Researcher: The target is a DUF559 domain-containing protein, with this sequence: MQRQWTRARQLRNASTDAERRLWYFLRRRQLAGHRFRRQYPLAGYIVDFICVPARLVIELDGGQHLDAIEYDERRSAALQREGYRVLRFWNDDVLLRTDDVMREIFRVLEEKSEA

The starting binder is a nanobody, numbered sequentially along its chain: QVQLVESGGGLVQAGGSLRLSCAVSGRSISHLYSGWFRQAPGKEREFVATINGRSGSTLYADSVKGRFTISRDTAKNMVFLQMNSLKIEDTALYYCAVAIAKLVGGLGSESGYSYWGQGTQVTVSS

Modeller: All the structures and outcomes here are computed, and none is confirmed by experiment.

Researcher: The binder's Tyr33, in CDR1, only grazes the target's Trp90. With Tyr33→Arg, would the nanobody be predicted to hold on more firmly?

Modeller: No, far less firmly. The mutant has no reliable modelled pose. So faint a contact doesn't explain the loss, though the aromatic ring may support the binder's loops in a way that flexible, charged arginine cannot. The starting design remains the template.

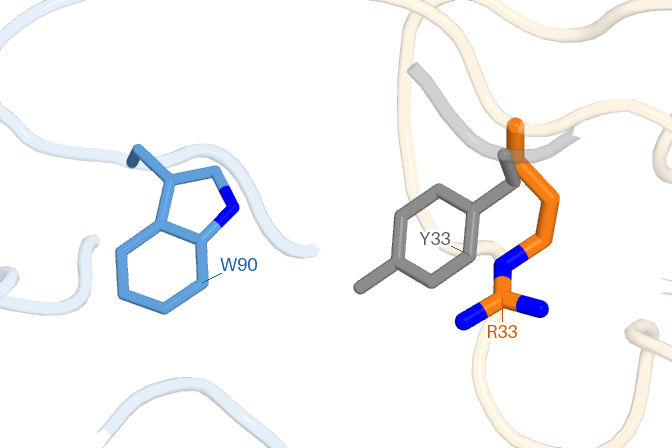
Tyr33→Arg near the target's Trp90, with the old side chain in gray, the new one in orange and target residues in blue. Each close-up shows one of several predicted models, with close polar atoms joined by dashes; the text goes by what most predictions agree on, which may be fewer bonds.

Researcher: In CDR3, Ile100 rests against the target's Asp100 and Glu104. Can you tell me whether Ile100→Glu improves or worsens predicted binding?

Modeller: It worsens it greatly, leaving no trustworthy pose. Glutamate probably brings a negative charge up against two acidic side chains while giving up isoleucine's nonpolar packing. The template keeps Ile100.

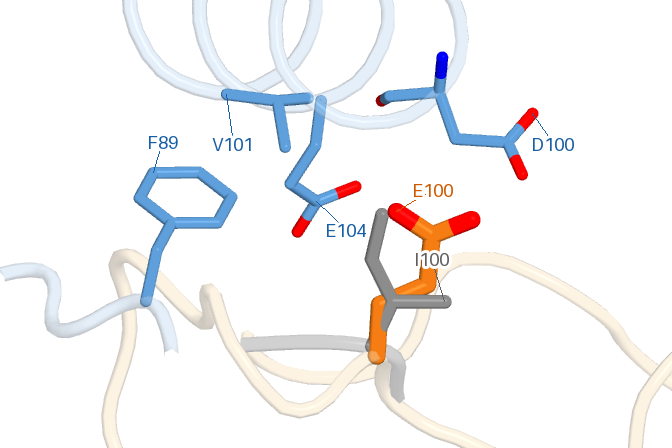
Ile100→Glu laid onto the earlier design's pose, with the target's Phe89, Asp100, Val101 and Glu104.

Researcher: Lys102 in CDR3 makes a backbone-to-backbone hydrogen bond with the target's Arg88, whose positive charge lies near its own. Does Lys102→Arg make the modelled binding better?

Modeller: No, it stays about the same. Arginine retains both the bond and the nearby like charge, and the binder's Val104 picks up packing on the target's Ser76. A main-chain bond presumably cares little which long, basic side chain is attached. Lys102 stays.

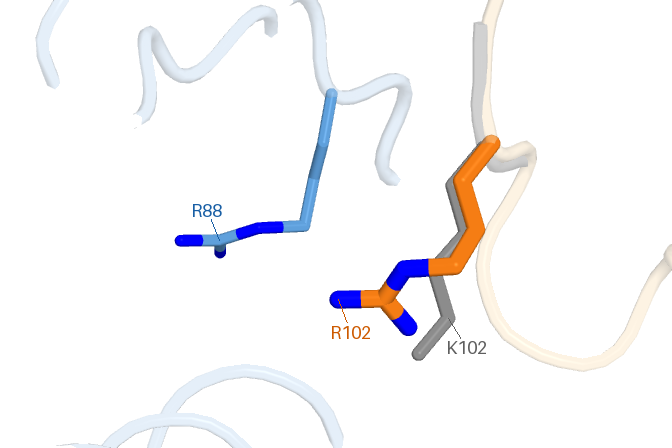
Lys102→Arg beside the target's Arg88.

Researcher: Next door, Ala101 sits against the target's Leu87 and Phe89. Would Ala101→Glu be expected to give a firmer hold?

Modeller: No, a much weaker one, with no dependable pose. Those target residues form a hydrophobic patch on a strand, where a larger, charged side chain would probably be crowded and cut off from water. The template is unchanged.

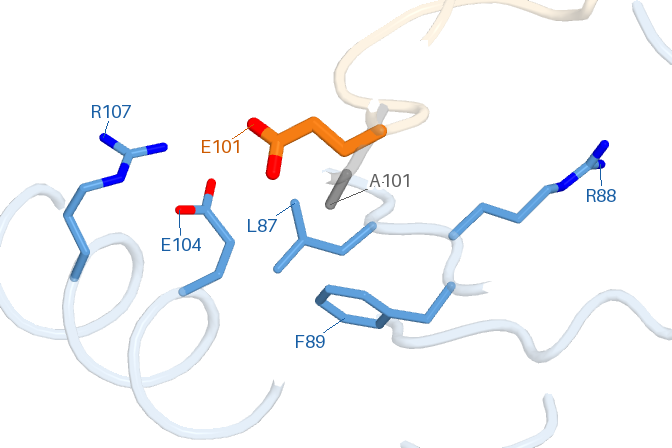
Ala101→Glu with the target's Leu87, Arg88, Phe89, Glu104 and Arg107.

Researcher: Against the same Leu87 and Phe89, does Ala101→Val improve or worsen the prediction?

Modeller: It worsens it sharply, and again no convincing complex emerges. Valine is nonpolar, so charge cannot be the whole explanation at this position. I infer that there is room for alanine's methyl group and little more, and the template keeps it.

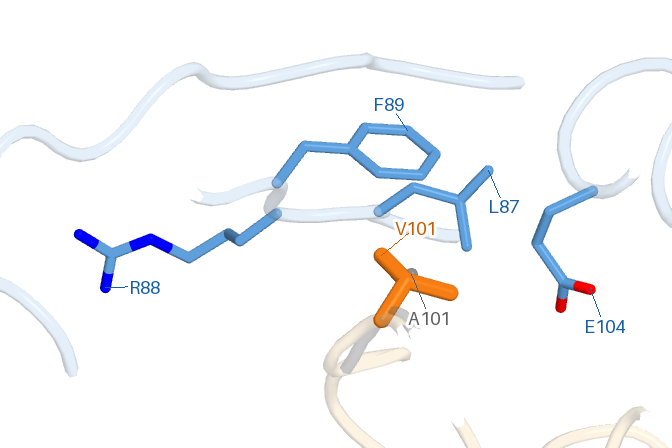
Ala101→Val with the target's Leu87, Arg88, Phe89 and Glu104.

Researcher: His31 in CDR1 brushes the target's Asp92, Asp93 and Arg97. Does His31→Thr raise the computed binding?

Modeller: Yes, it goes up. Threonine only skims Asp93 and Arg97, and the binder's Lys102 is no longer close to the like charge of the target's Arg88. A smaller residue may let the loops settle more comfortably, but these contacts offer no firm explanation. This mutant becomes the template.

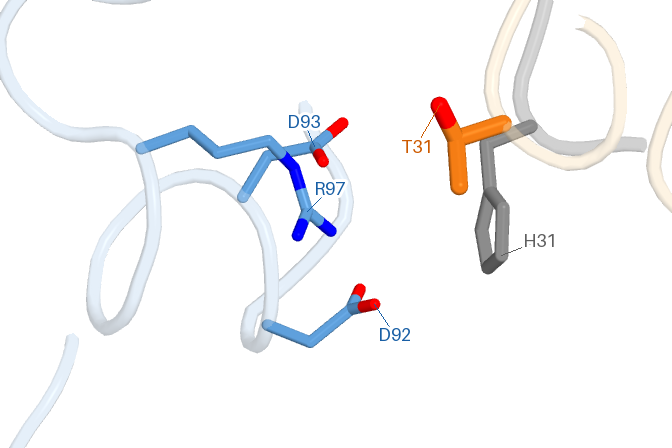
His31→Thr near the target's Asp92, Asp93 and Arg97.

Researcher: Val104 in CDR3 packs against the target's Val86 and Arg88, and has backbone hydrogen bonds with Val86 and Gln80. With Val104→Trp, would the predicted grip be firmer?

Modeller: No, less firm. Tryptophan keeps the bond to Val86 and lies against the target's Ser76, Ala77 and Gln80, while the binder's Lys102 gains a hydrogen bond to the target's Ala68 backbone. But the Gln80 bond and the packing on Val86 and Arg88 disappear. Compact, branched valine seems to suit the strand better than a ring that reaches toward the helix. Val104 stays.

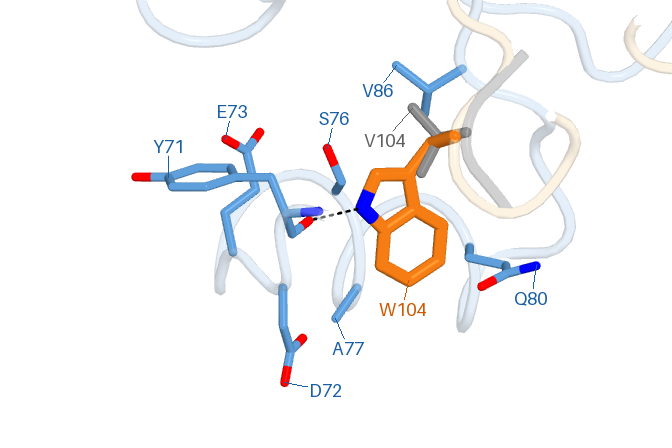
Val104→Trp with target residues including Ser76, Ala77, Gln80 and Val86.

Researcher: Asn52 in CDR2 has no consistent contact with the target. Can you tell me whether Asn52→Ser helps or hurts predicted binding?

Modeller: It helps. Serine hydrogen-bonds to the target's Asp67 and packs against Ile69. The binder's Tyr33 now also bonds to Asp67 and leans on both residues. The shorter side chain probably lets this target loop come closer, where hydroxyl groups suit its carboxylate. Ser52 joins Thr31 in the template.

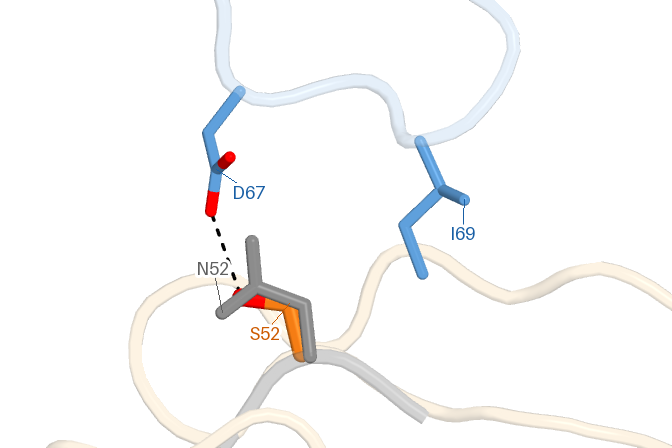
Asn52→Ser with the target's Asp67 and Ile69.

Researcher: Ser111 in CDR3 has a backbone hydrogen bond with the target's Arg107. Does Ser111→Glu make the modelled binding better?

Modeller: No, it is about the same. The glutamate keeps that bond, forms a salt bridge with the target's Arg85 and packs against the target's own Glu111. The cost of shedding water and approaching another acid may cancel what the bridge offers. The template keeps serine.

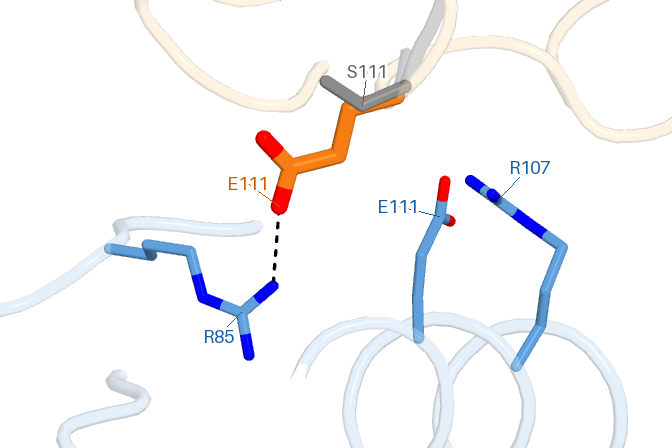
Ser111→Glu on the binder, with the target's Arg85, Arg107 and Glu111.

Researcher: Gly106, also in CDR3, makes no lasting contact with the target. Would Gly106→Lys be expected to tighten the hold?

Modeller: Yes, the predicted hold is firmer. Yet lysine makes no lasting contact either, and the binder's Lys102 loses its packing on the target's Ile69, so the contacts don't account for the gain. Replacing glycine might restrain the loop, or the charge might act at a distance. Lys106 goes into the template.

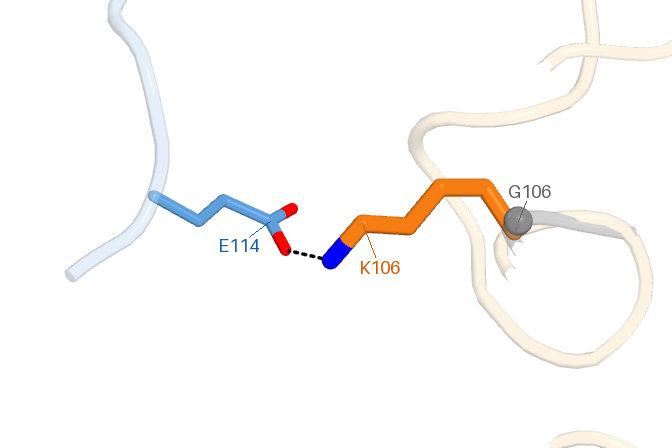
Gly106→Lys with the target's Glu114.

Researcher: Gly112 in CDR3 makes only glancing contact with the target's Arg107. Does Gly112→Ala improve or worsen computed binding?

Modeller: Neither; it looks neutral. Alanine gains a backbone hydrogen bond with Arg107, and the binder's Ser114 packs against that arginine too. Meanwhile the binder's Lys102 comes near the positive charge of the target's Arg88 again. These small shifts may offset one another, and Gly112 stays.

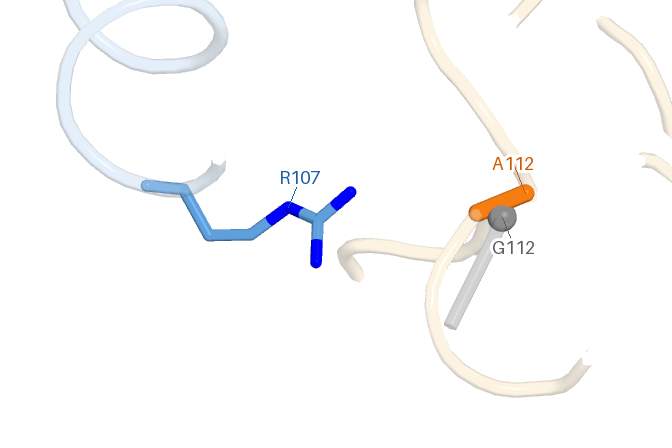
Gly112→Ala beside the target's Arg107.

Researcher: Back at Ala101, against the target's Leu87 and Phe89, does Ala101→Pro make predicted binding better?

Modeller: No, it is far worse, and no credible pose results. Like glutamate and valine, proline is bulkier than alanine, which fits the idea of a tight space. It also constrains the backbone right beside the bond between the binder's Lys102 and the target's Arg88. Alanine remains.

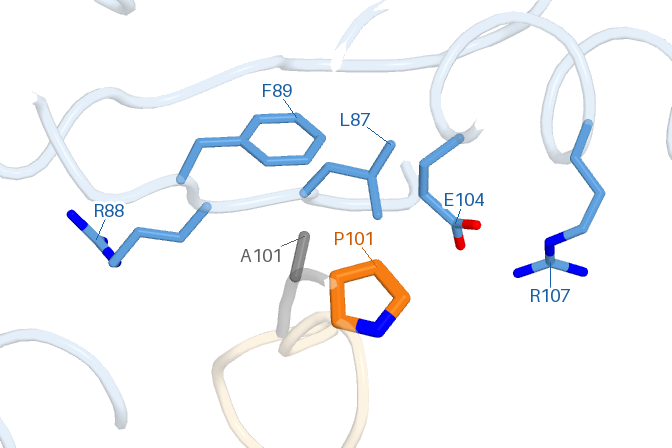
Ala101→Pro with the target's Leu87, Arg88, Phe89, Glu104 and Arg107.

Researcher: In the current template, Tyr33 hydrogen-bonds to the target's Asp67 and packs against Asp67 and Ile69. Would Tyr33→Arg give a firmer modelled hold in this setting?

Modeller: No, a far weaker one. Arginine could in principle pair with aspartate, but it finds no stable contact. The binder's Ser52 also lets go of Asp67 and Ile69, and Ser55 loses its bond to the Asp67 backbone. The ring seems to support this whole cluster, consistent with the structural role suspected earlier. Tyr33 stays.

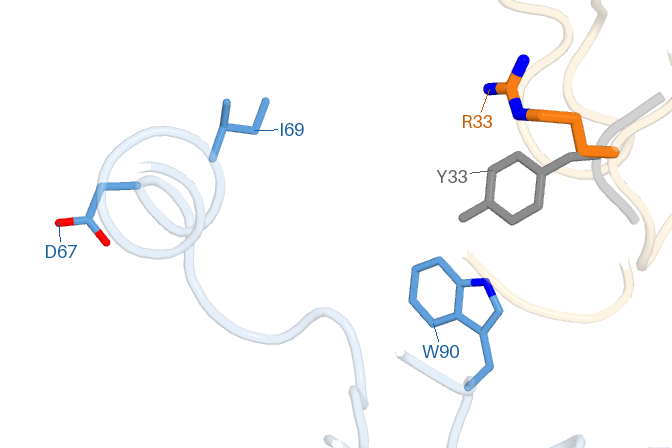
Tyr33→Arg with the target's Asp67, Ile69 and Trp90.

Researcher: Returning to Ser111 and its backbone bond with the target's Arg107, is Ser111→Thr predicted to improve or worsen binding?

Modeller: Neither; it comes out about level. Threonine preserves the bond, as glutamate does, which suggests that the main chain matters more here than the side chain. The template is unchanged.

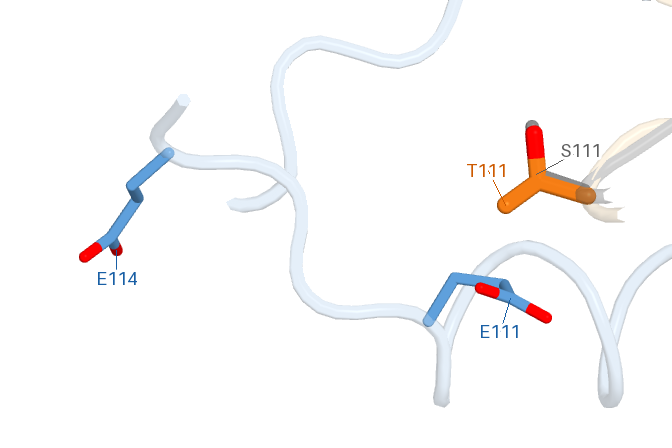
Ser111→Thr on the binder, with the target's Glu111 and Glu114.

Researcher: Ile51 in CDR2 has just a light touch on the target's Ile69. Does Ile51→Val raise the expected binding?

Modeller: No, it stays much the same. Valine touches Ile69 just as lightly. Both side chains are branched and hydrophobic, and the missing carbon probably contributes little to the interface. Ile51 is retained.

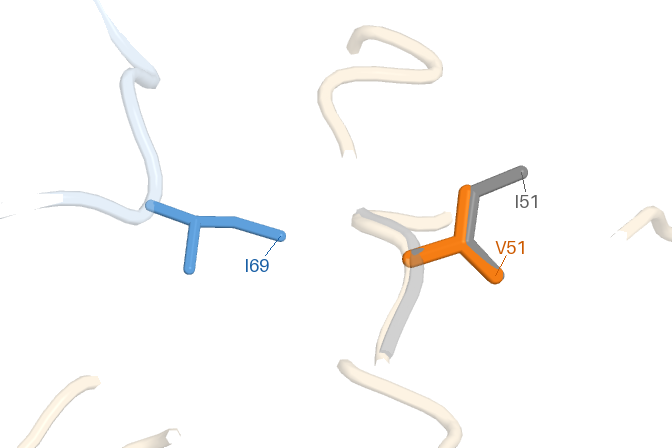
Ile51→Val near the target's Ile69.

Researcher: Ser114 in CDR3 hydrogen-bonds to the target's Glu104. With Ser114→Asn, would the binder be predicted to hold more firmly?

Modeller: No, less firmly. Asparagine still bonds to Glu104, so the contacts leave the drop unexplained. Its larger amide may fit less comfortably against the helix than a hydroxyl does. The template keeps Ser114.

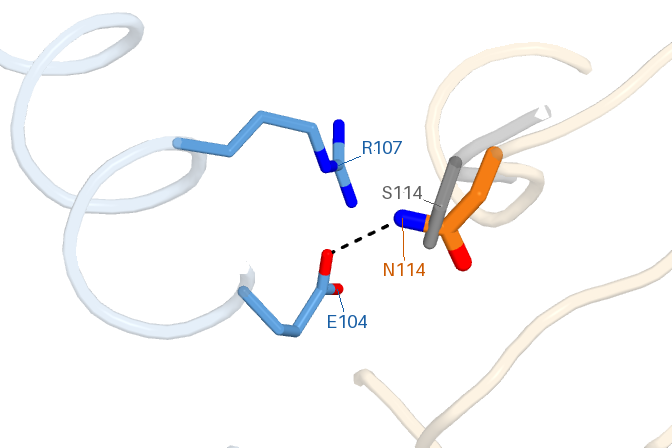
Ser114→Asn on the binder, with the target's Glu104 and Arg107.

Researcher: The template's Lys106 has no persistent partner on the target. Can you tell me whether Lys106→Arg improves or worsens predicted binding?

Modeller: Neither; it looks neutral. Arginine finds no persistent partner either. Whatever lysine offers over glycine, perhaps positive charge or a less flexible loop, arginine appears to offer too. Lys106 stays.

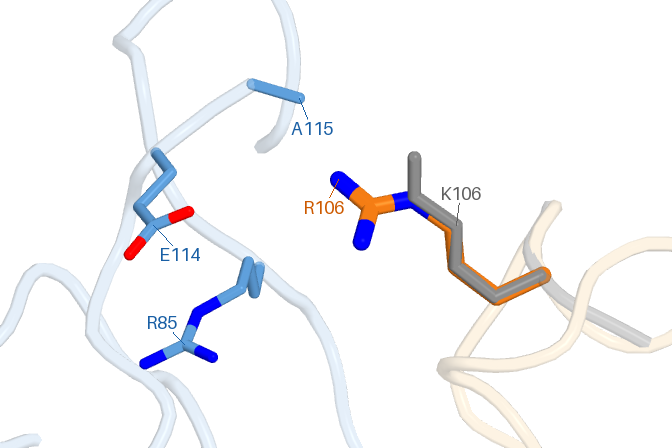
Lys106→Arg with the target's Arg85, Glu114 and Ala115.

Researcher: Which design comes out best overall?

Modeller: The one carrying the substitutions His31→Thr, Asn52→Ser and Gly106→Lys. It is predicted to bind far better than the starting nanobody, and its interface is modelled with confidence. Its sequence is: QVQLVESGGGLVQAGGSLRLSCAVSGRSISTLYSGWFRQAPGKEREFVATISGRSGSTLYADSVKGRFTISRDTAKNMVFLQMNSLKIEDTALYYCAVAIAKLVGKLGSESGYSYWGQGTQVTVSS

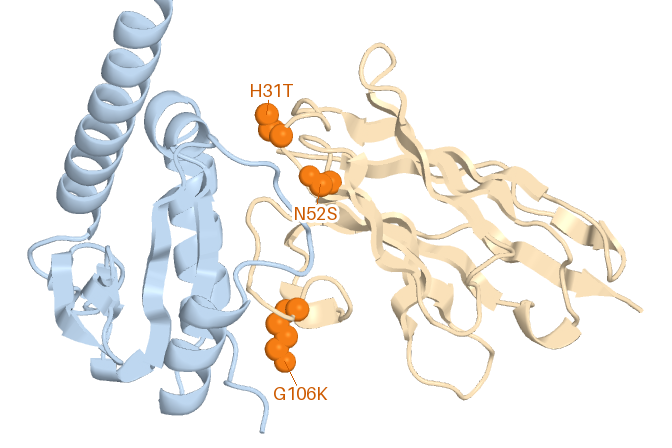
The whole final complex, with the target in pale blue, the binder in pale orange and the side chains that differ from the start as orange spheres.

Researcher: What does this target want from a binder?

Modeller: The predictions favor a CDR3 that runs along the target's strand from Val86 to Phe89, with main-chain bonds from the binder's Lys102 to Arg88 and Val104 to Val86. That stretch calls for closely fitted nonpolar side chains: Ile100 against the target's Glu104, tiny Ala101 against Leu87 and Phe89, Leu103 against Leu87, and compact Val104 against Val86 and Arg88. Nearby, the binder's Ser114 offers a small hydroxyl to Glu104.

At the target's Asp67 and Ile69, they favor the binder's aromatic Tyr33 together with small Ser52, both bonding to the acid and packing on the isoleucine. The binder's Arg27 and Arg54 form modelled salt bridges across the target's Asp92, Asp93 and Asp100, though no mutant tests them. Threonine at binder position 31 and a basic residue at 106 are also favored, for less certain reasons.

Binder positions 51, 102, 111 and 112 tolerate the changes tried without predicted gain, even when a new salt bridge or hydrogen bond appears. The predictions argue against an acid at binder position 100, anything bulkier than alanine at 101, tryptophan at 104, asparagine at 114 and arginine in place of Tyr33.